A protein surface that mixes greasy side chains with charged and polar ones poses a double problem: a binder has to cover the nonpolar parts while giving the polar groups partners to replace the water they lose. The site considered here, on a HEPN domain-containing protein from Mesorhizobium, was such a surface, and the binder was a 73-residue minibinder. All structures and binding effects were computed, not measured, and may be mistaken.

The target sequence was: MKSEPPSLSEYDGMLGGARKNLTDAQKGLDPDSQFTLLYGAAHRLALAALRREGYRSDNRTSVFQALVHTVGTDKADIQIFLKAHNERNLSEYEGHTDIDAKLLANLIECTTRLEVSVGKLEPPEDDE

The starting binder was: MESREERRVFELFLKVLNDDEDEEEREEAREELLRLAKRGLNEHFYKIAREFIEVVGDDDEFYKELDEILERQ

Predicted starting complex, target first:
């Protein structure tokens, strides 16, 4: 975990990337591709909220847990993001290709709520 | 807008959460959070601590201890 001044241009880029992933996830993709885009969107949104507070972390679990403070995200939604993180790790290491349909449906809802919530936050002031 | 005190407390929780941190630094952060909880005078601490206890506290001995101290306040 690192302290680093926030950057408006970085923040806007992270939000833009997350929103593109959300849009692309709804283009009739297979569940694995849809999951990858939704997980990526959620992670970018969580990182943006942490960057808005002036911090950076490579620990994805911590970044998602911090949402309780950075955004005010409910425990239930955070648990879905953590389950998605664990599923992504299993997919990468063990070659699992069968994404749980309930997890995917929940991830769609949770990531959509997260985008709305992050979008309501006051953007950070300018960078360097 | 976060005060310097809120940022300090949030930083301590981030250190505790970060599995990649040096374990000595994580333990120091836990000890500082317990000291703050026992003082019982910081509303910013209470608010942020409740947030993390809710999300992480189910099966973690540190968060259970923290929660018990705060309930005595």
């Amino acid at each position: 975990m690192k302290s680093e001044p926030p950057s408006l241009s970085e923040y806007d880029g992270m939000l833009g990337g997350a929103r593109k992933n959300l849009t692309d996830a709804q283009k009739g993709l297979d569940p694995d591709s849809q999951f990858t885009l939704l997980y990526g969107a959620a992670h970018r949104l969580a990182l943006a909220a942490l960057r808005r507070e002036g911090y950076r972390s490579d620990n994805r679990t911590s970044v998602f847990q911090a949402l309780v403070h950075t955004v005010g995200t409910d425990k239930a939604d955070i648990q879905i993001f953590l389950k998605a993180h664990n599923e992504r790790n299993l997919s990468e290491y063990e070659g699992h290709t069968d994404i749980d349909a309930k997890l995917l449906a929940n991830l769609i809802e949770c990531t959509t709520r997260l985008e709305v919530s992050v979008g309501k936050l006051e953007p950070p002031e300018d960078d360097e | 807008m976060e005060s310097r005190e809120e940022r300090r407390v949030f930083e301590l929780f981030l250190k505790v959460l970060n599995d990649d941190e040096d374990e000595e630094e994580r333990e120091e952060a836990r000890e500082e959070l317990l000291r703050l909880a026992k003082r019982g005078l910081n509303e910013h601490f209470y608010k942020i601590a409740r947030e993390f206890i809710e999300v992480v506290g189910d099966d973690d001995e540190f968060y259970k201890e923290l929660d018990e101290i705060l309930e005595r306040q």

In the starting model, the binder's first helix laid Phe10 and Leu14 against a target patch that included Leu50 and Tyr55. Its third helix ran along the target's Gln65, Val68 and His69, and its loop residue Asp58 formed a salt bridge with the target's Lys75. Each step began from the best design so far.

The first step modeled Val55Tyr, which was predicted to impair binding severely. In the third helix, valine had rested against the target's Gln65, Val68 and Ile78. Tyrosine gave up Gln65 but reached the target's Lys75 and hydrogen-bonded to Gln79. Contacts also shifted along the binder's first helix, where Phe10 lost the target's Glu53 and Thr70, and Leu14 lost Leu50. The large ring may have displaced the binder, at a cost that new hydrogen bonds did not repay.

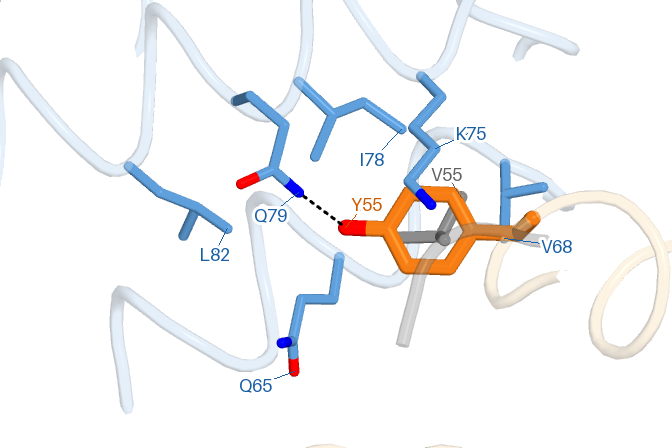
Val55Tyr is shown with the old side chain in gray, the new one in orange, and target residues including Gln65, Val68, Lys75 and Gln79 in blue. Each close-up shows one of several predicted models, with close polar atoms joined by dashes; the description keeps to bonds found in a majority of the models.

For Ile48Tyr, the prediction was much weaker affinity. Ile48, also in the third helix, had leaned on the target's His69. The variant could not be placed reliably on the target, so crowding by the larger ring was only a possible explanation.

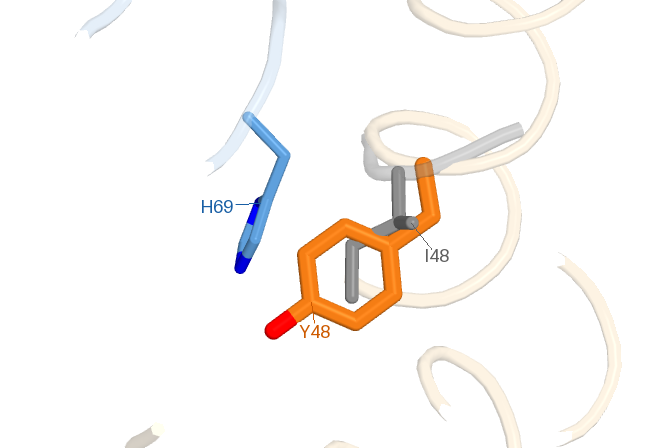
Ile48Tyr is shown beside the target's His69.

With Glu21Val/Glu51Leu, the binder was expected to bind far less tightly. Glu21, in a loop, had hydrogen-bonded to the backbone of the target's Met1. Glu51, in the third helix, had lain against the target's Val68 and His69 and hydrogen-bonded to the histidine. Neither nonpolar replacement could supply such side-chain bonds, and no dependable bound arrangement emerged. This step alone could not apportion the damage.

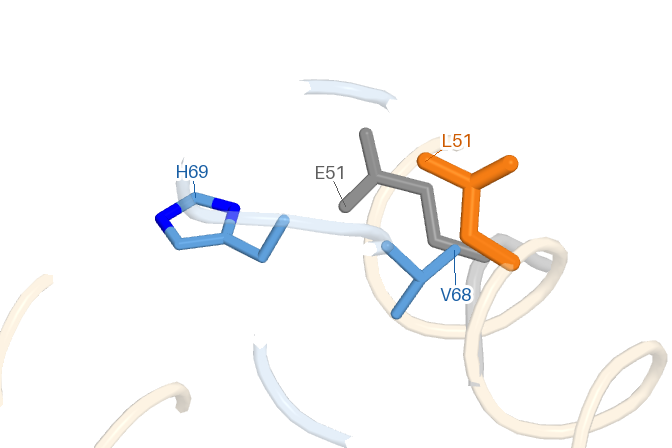
Glu51Leu, one substitution of the pair, is shown with the target's Val68 and His69.

As for Asp20Ala, the binder ended up with far worse predicted binding. This loop aspartate had only grazed the target's Asn59, and alanine made no lasting contact. The neighboring Glu21, however, lost its hydrogen bond to the target's Met1 backbone. Asp20 may have helped shape the loop, though its direct contacts did not explain so large a loss.

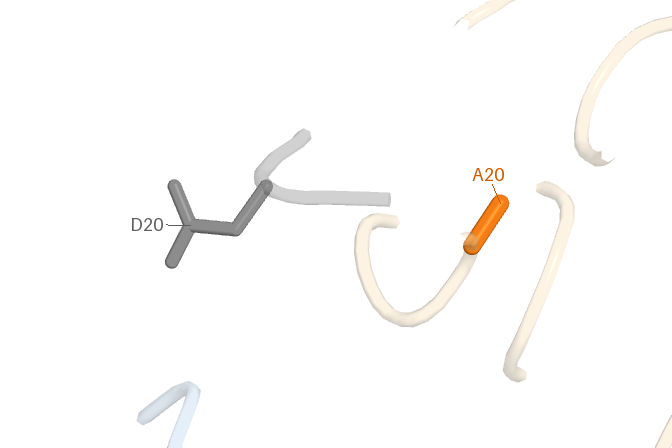
Asp20Ala is shown with the old binder laid onto the new pose and no target residue near enough to draw.

Leu14Glu/Phe52Asp appeared in the computation to impair binding greatly. Leu14 had nestled among the target's Met1, Leu50 and Tyr55, while Phe52, in the third helix, had covered Ala66, Val68 and His69. The variant found no convincing position on the target. Burying a carboxylate without a partner is costly, so putting charges on these largely nonpolar patches probably undermined the interface.

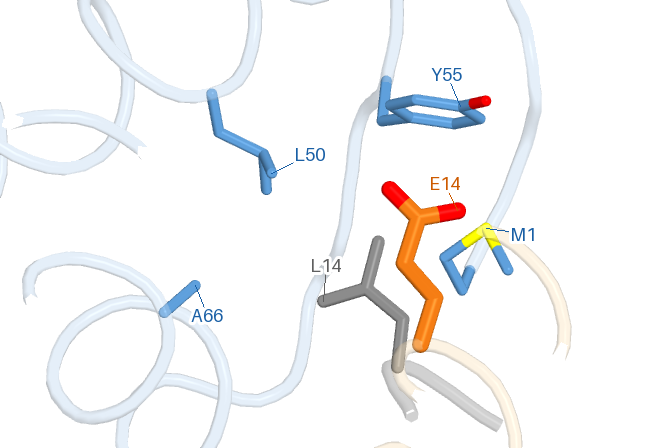
Leu14Glu is shown with the variant laid onto the earlier design's pose, among the target's Met1, Leu50, Tyr55 and Ala66.

The next step modeled Glu51Leu alone, and predicted binding fell sharply. Again the complex was too uncertain to interpret, but this substitution was evidently harmful even with Glu21 intact. Leucine offered carbon for packing against the target's Val68 but no oxygen for His69, suggesting that the polar tip of glutamate mattered.

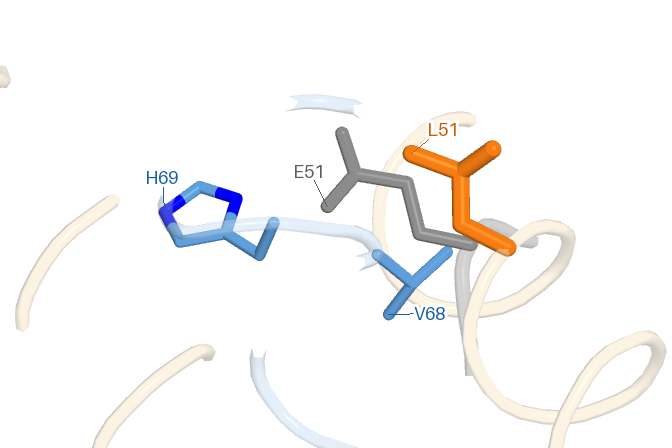
Glu51Leu is shown next to the target's Val68 and His69.

For Glu2Leu/Glu51Met, computed affinity was much weaker. Glu2, in the loop at the binder's amino terminus, had hydrogen-bonded to the target's His69, as had Glu51. The variant yielded no trustworthy complex. Methionine is long and flexible but a poor hydrogen-bond acceptor, so the pair plausibly left the histidine without its polar partners.

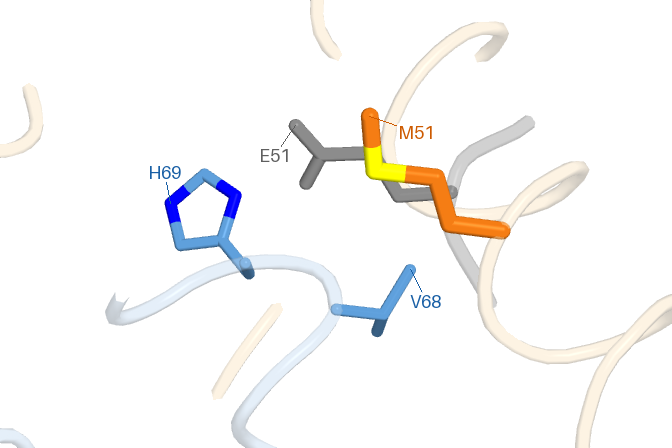
Glu51Met is shown with the target's Val68 and His69.

With Glu2Leu alone, the binder was predicted to bind less tightly. Glu2 had sat close to the like charge of the target's Glu53, and leucine removed that repulsion. It also surrendered the hydrogen bond to His69 and found no stable contact of its own. A new bond from the binder's Val55 backbone to the target's Gln79 apparently did not compensate. The loss was milder than in the previous step, implying that Glu51Met had added harm there.

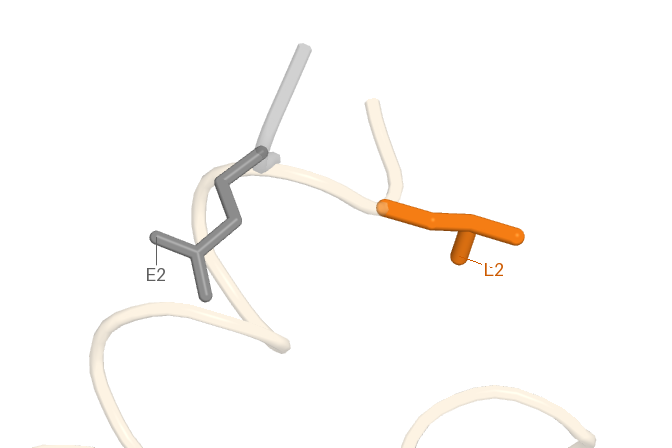
Glu2Leu is shown with the old binder laid onto the new pose, without any target residue close enough to include.

As for Asp19Asn/Glu54Gln, modeled binding ended up about as good as before. In the loop, Asn19 turned a glancing contact with the target's Asn59 into a hydrogen bond. In the third helix, Gln54 stopped packing against the target's Lys75 but kept its backbone hydrogen bond to that residue. The changes may have canceled, or each may have mattered little. The starting binder remained the best design so far.

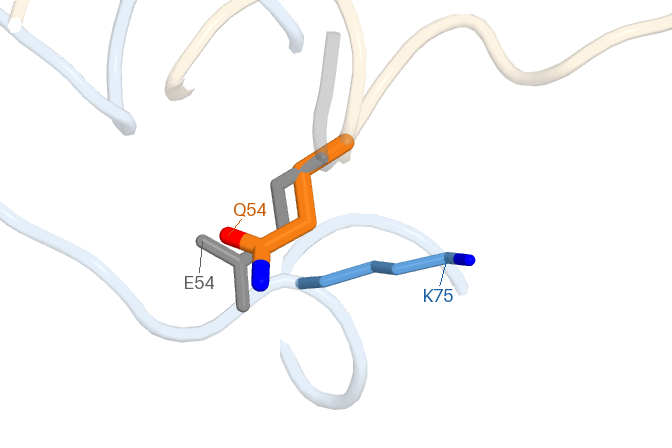
Glu54Gln is shown beside the target's Lys75.

Asn18Asp was predicted to improve binding. This loop asparagine had only brushed the target's Met1, Ser57, Asn59 and Ser62. Aspartate hydrogen-bonded to the Met1 backbone and settled against Asn59. The binder's Asp20 also gained a hydrogen bond to Asn59, although its Leu17 lost a backbone bond to Ser62. Aspartate is nearly the same size as asparagine but a stronger acceptor, so it may have anchored the loop without needing more room. The substitution was carried forward.

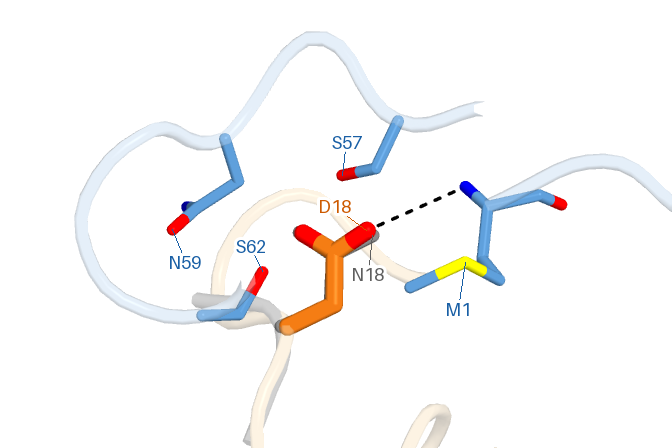
Asn18Asp is shown among the target's Met1, Ser57, Asn59 and Ser62.

Glu2Lys was modeled on this new background, and it appeared to leave binding essentially unaffected. Lysine replaced the repulsion from the target's Glu53 with a salt bridge and still hydrogen-bonded to His69, while the binder's Leu17 regained its backbone bond to Ser62. These favorable contacts did not explain the flat result, although salt bridges often barely repay the cost of shedding water and restraining a flexible side chain. Lysine was not kept.

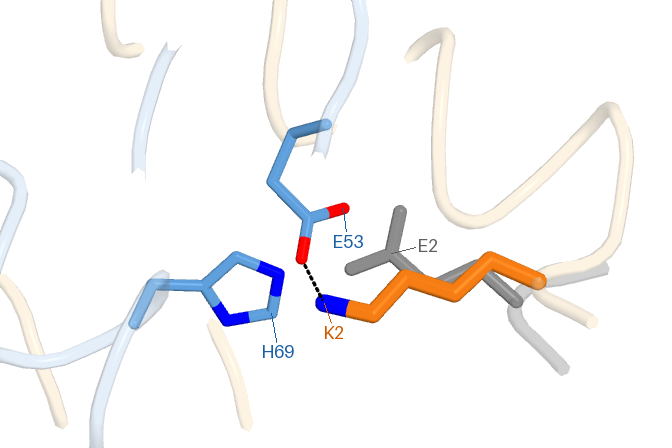
Glu2Lys is shown with the target's Glu53 and His69.

For Glu2Arg/Leu17Ile, the prediction was improved affinity. Arg2 formed a salt bridge with the target's Glu53, lay against both Glu53 and His69, and hydrogen-bonded to the histidine's side chain and backbone. At the end of the first helix, Ile17 touched the target's Ser62, whereas leucine had touched Gln65, and the binder's Asp18 stopped packing against Asn59. Arginine's broad, flat guanidinium group may have joined neighboring target residues better than lysine could, but neither substitution was tried alone, so the credit belonged to the pair. Both joined Asp18 in the best design so far.

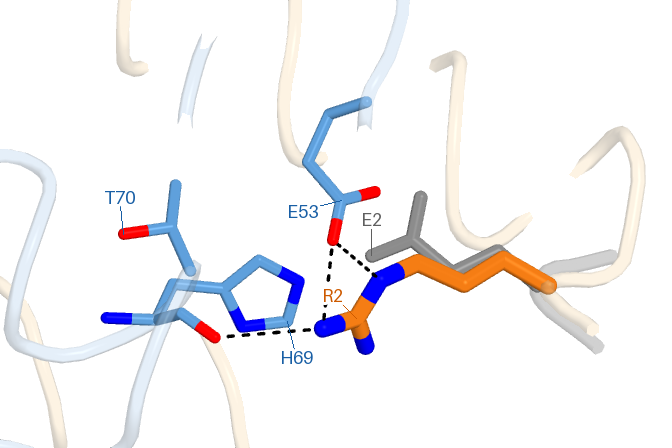
Glu2Arg is shown with the target's Glu53, His69 and Thr70.

With Arg7Lys, the binder was expected to bind about as tightly. In the best design so far, Arg7 reached from the first helix to hydrogen-bond with the backbone of the target's Glu53. Lysine merely skimmed Glu53 and Tyr55, and the binder's Phe52 lost contact with the target's His69. These interactions seemed dispensable here, but with nothing gained, arginine stayed.

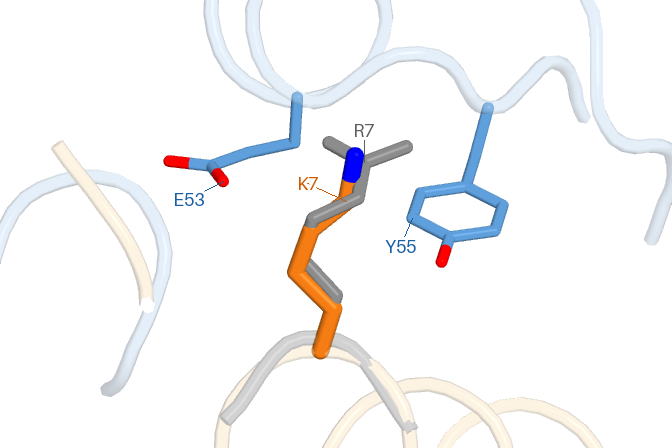
Arg7Lys is shown near the target's Glu53 and Tyr55.

As for Arg2Ala/Glu51Asp, the binder ended up binding worse in the model. Alanine lost all of arginine's contacts with the target's Glu53 and His69. Aspartate, one carbon shorter than glutamate, still touched Val68 but no longer reached His69. Elsewhere, the binder's Leu14, Glu21 and Phe52 lost contacts with the target's Leu50, Met1 and His69, respectively. Withdrawal from the histidine was a likely cause, though the share of each substitution was unknown.

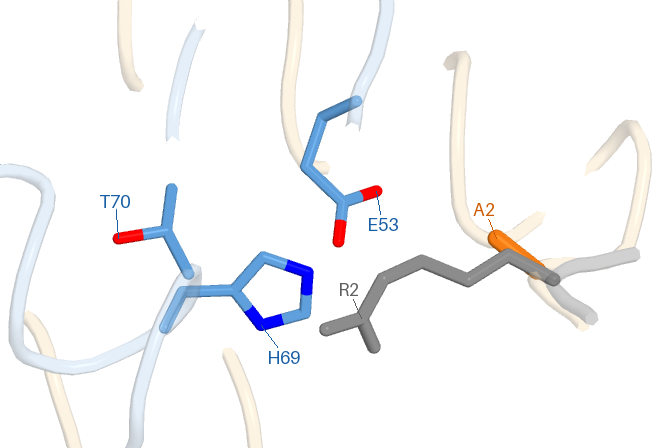
Arg2Ala is shown with the target's Glu53, His69 and Thr70.

Arg7Ile/Phe52Trp was computed to impair binding severely. Ile7 lost the bond to the target's Glu53 backbone and scarcely met Tyr55. Trp52 covered the same target residues as phenylalanine had, yet the binder's Glu51 lost both its packing and its hydrogen bond with His69, and Phe10 came away from the target's Leu50. The bulkier indole may have wedged the surfaces apart, although a contribution from Ile7 could not be excluded.

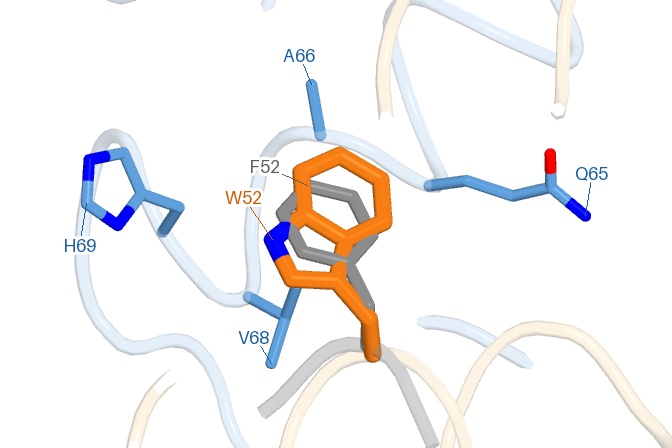
Phe52Trp is shown against the target's Gln65, Ala66, Val68 and His69.

Glu11Phe/Glu51Asp was modeled next, and it appeared to weaken binding. In the first helix, Phe11 kept glutamate's contact with the target's Tyr55 and added Met1. The binder's Arg7 gained a backbone hydrogen bond to Tyr55, and its Asp18 gained contacts with the target's Ser57 and Asn59. Asp51, however, again fell short of His69. That loss may have outweighed the additions, though the pairing left the effect of Phe11 unresolved.

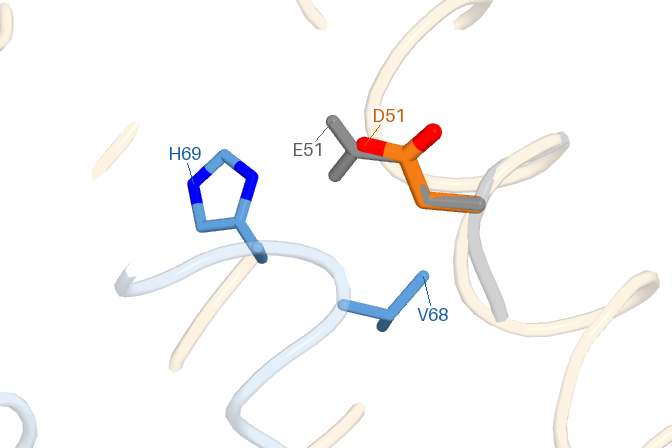
Glu51Asp is shown beside the target's Val68 and His69.

The best design overall was Glu2Arg/Leu17Ile/Asn18Asp, which had a confidently modeled interface and was predicted to bind far better than the starting binder.

Its sequence was: MRSREERRVFELFLKVIDDDEDEEEREEAREELLRLAKRGLNEHFYKIAREFIEVVGDDDEFYKELDEILERQ

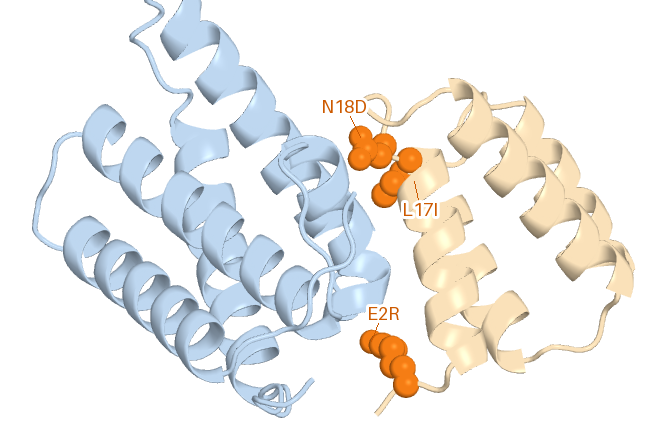
The whole final complex is shown with the target in pale blue, the binder in pale orange, and the side chains of Arg2, Ile17 and Asp18 as orange spheres.

Taken together, the predictions favored a binder with a closely fitted nonpolar center. Phe10 and Leu14 covered the target's Leu50 and Tyr55, while Ile48, Phe52 and Val55 lined the target helix bearing Val68 and His69. That histidine seemed to want polar partners too, especially a full-length glutamate at binder position 51, since every variant that replaced it fared worse. Around this center, the models preferred arginine at position 2, facing the target's Glu53, together with isoleucine at 17. They also favored short acidic side chains at 18 and 20, in the loop facing the target's Met1 and Asn59, while position 7 tolerated either arginine or lysine. They argued against tyrosine at 48 or 55, leucine at 2 or 51, and alanine at 20, and, on the evidence of paired substitutions only, against acidic residues at 14 and 52 or a larger ring at 52.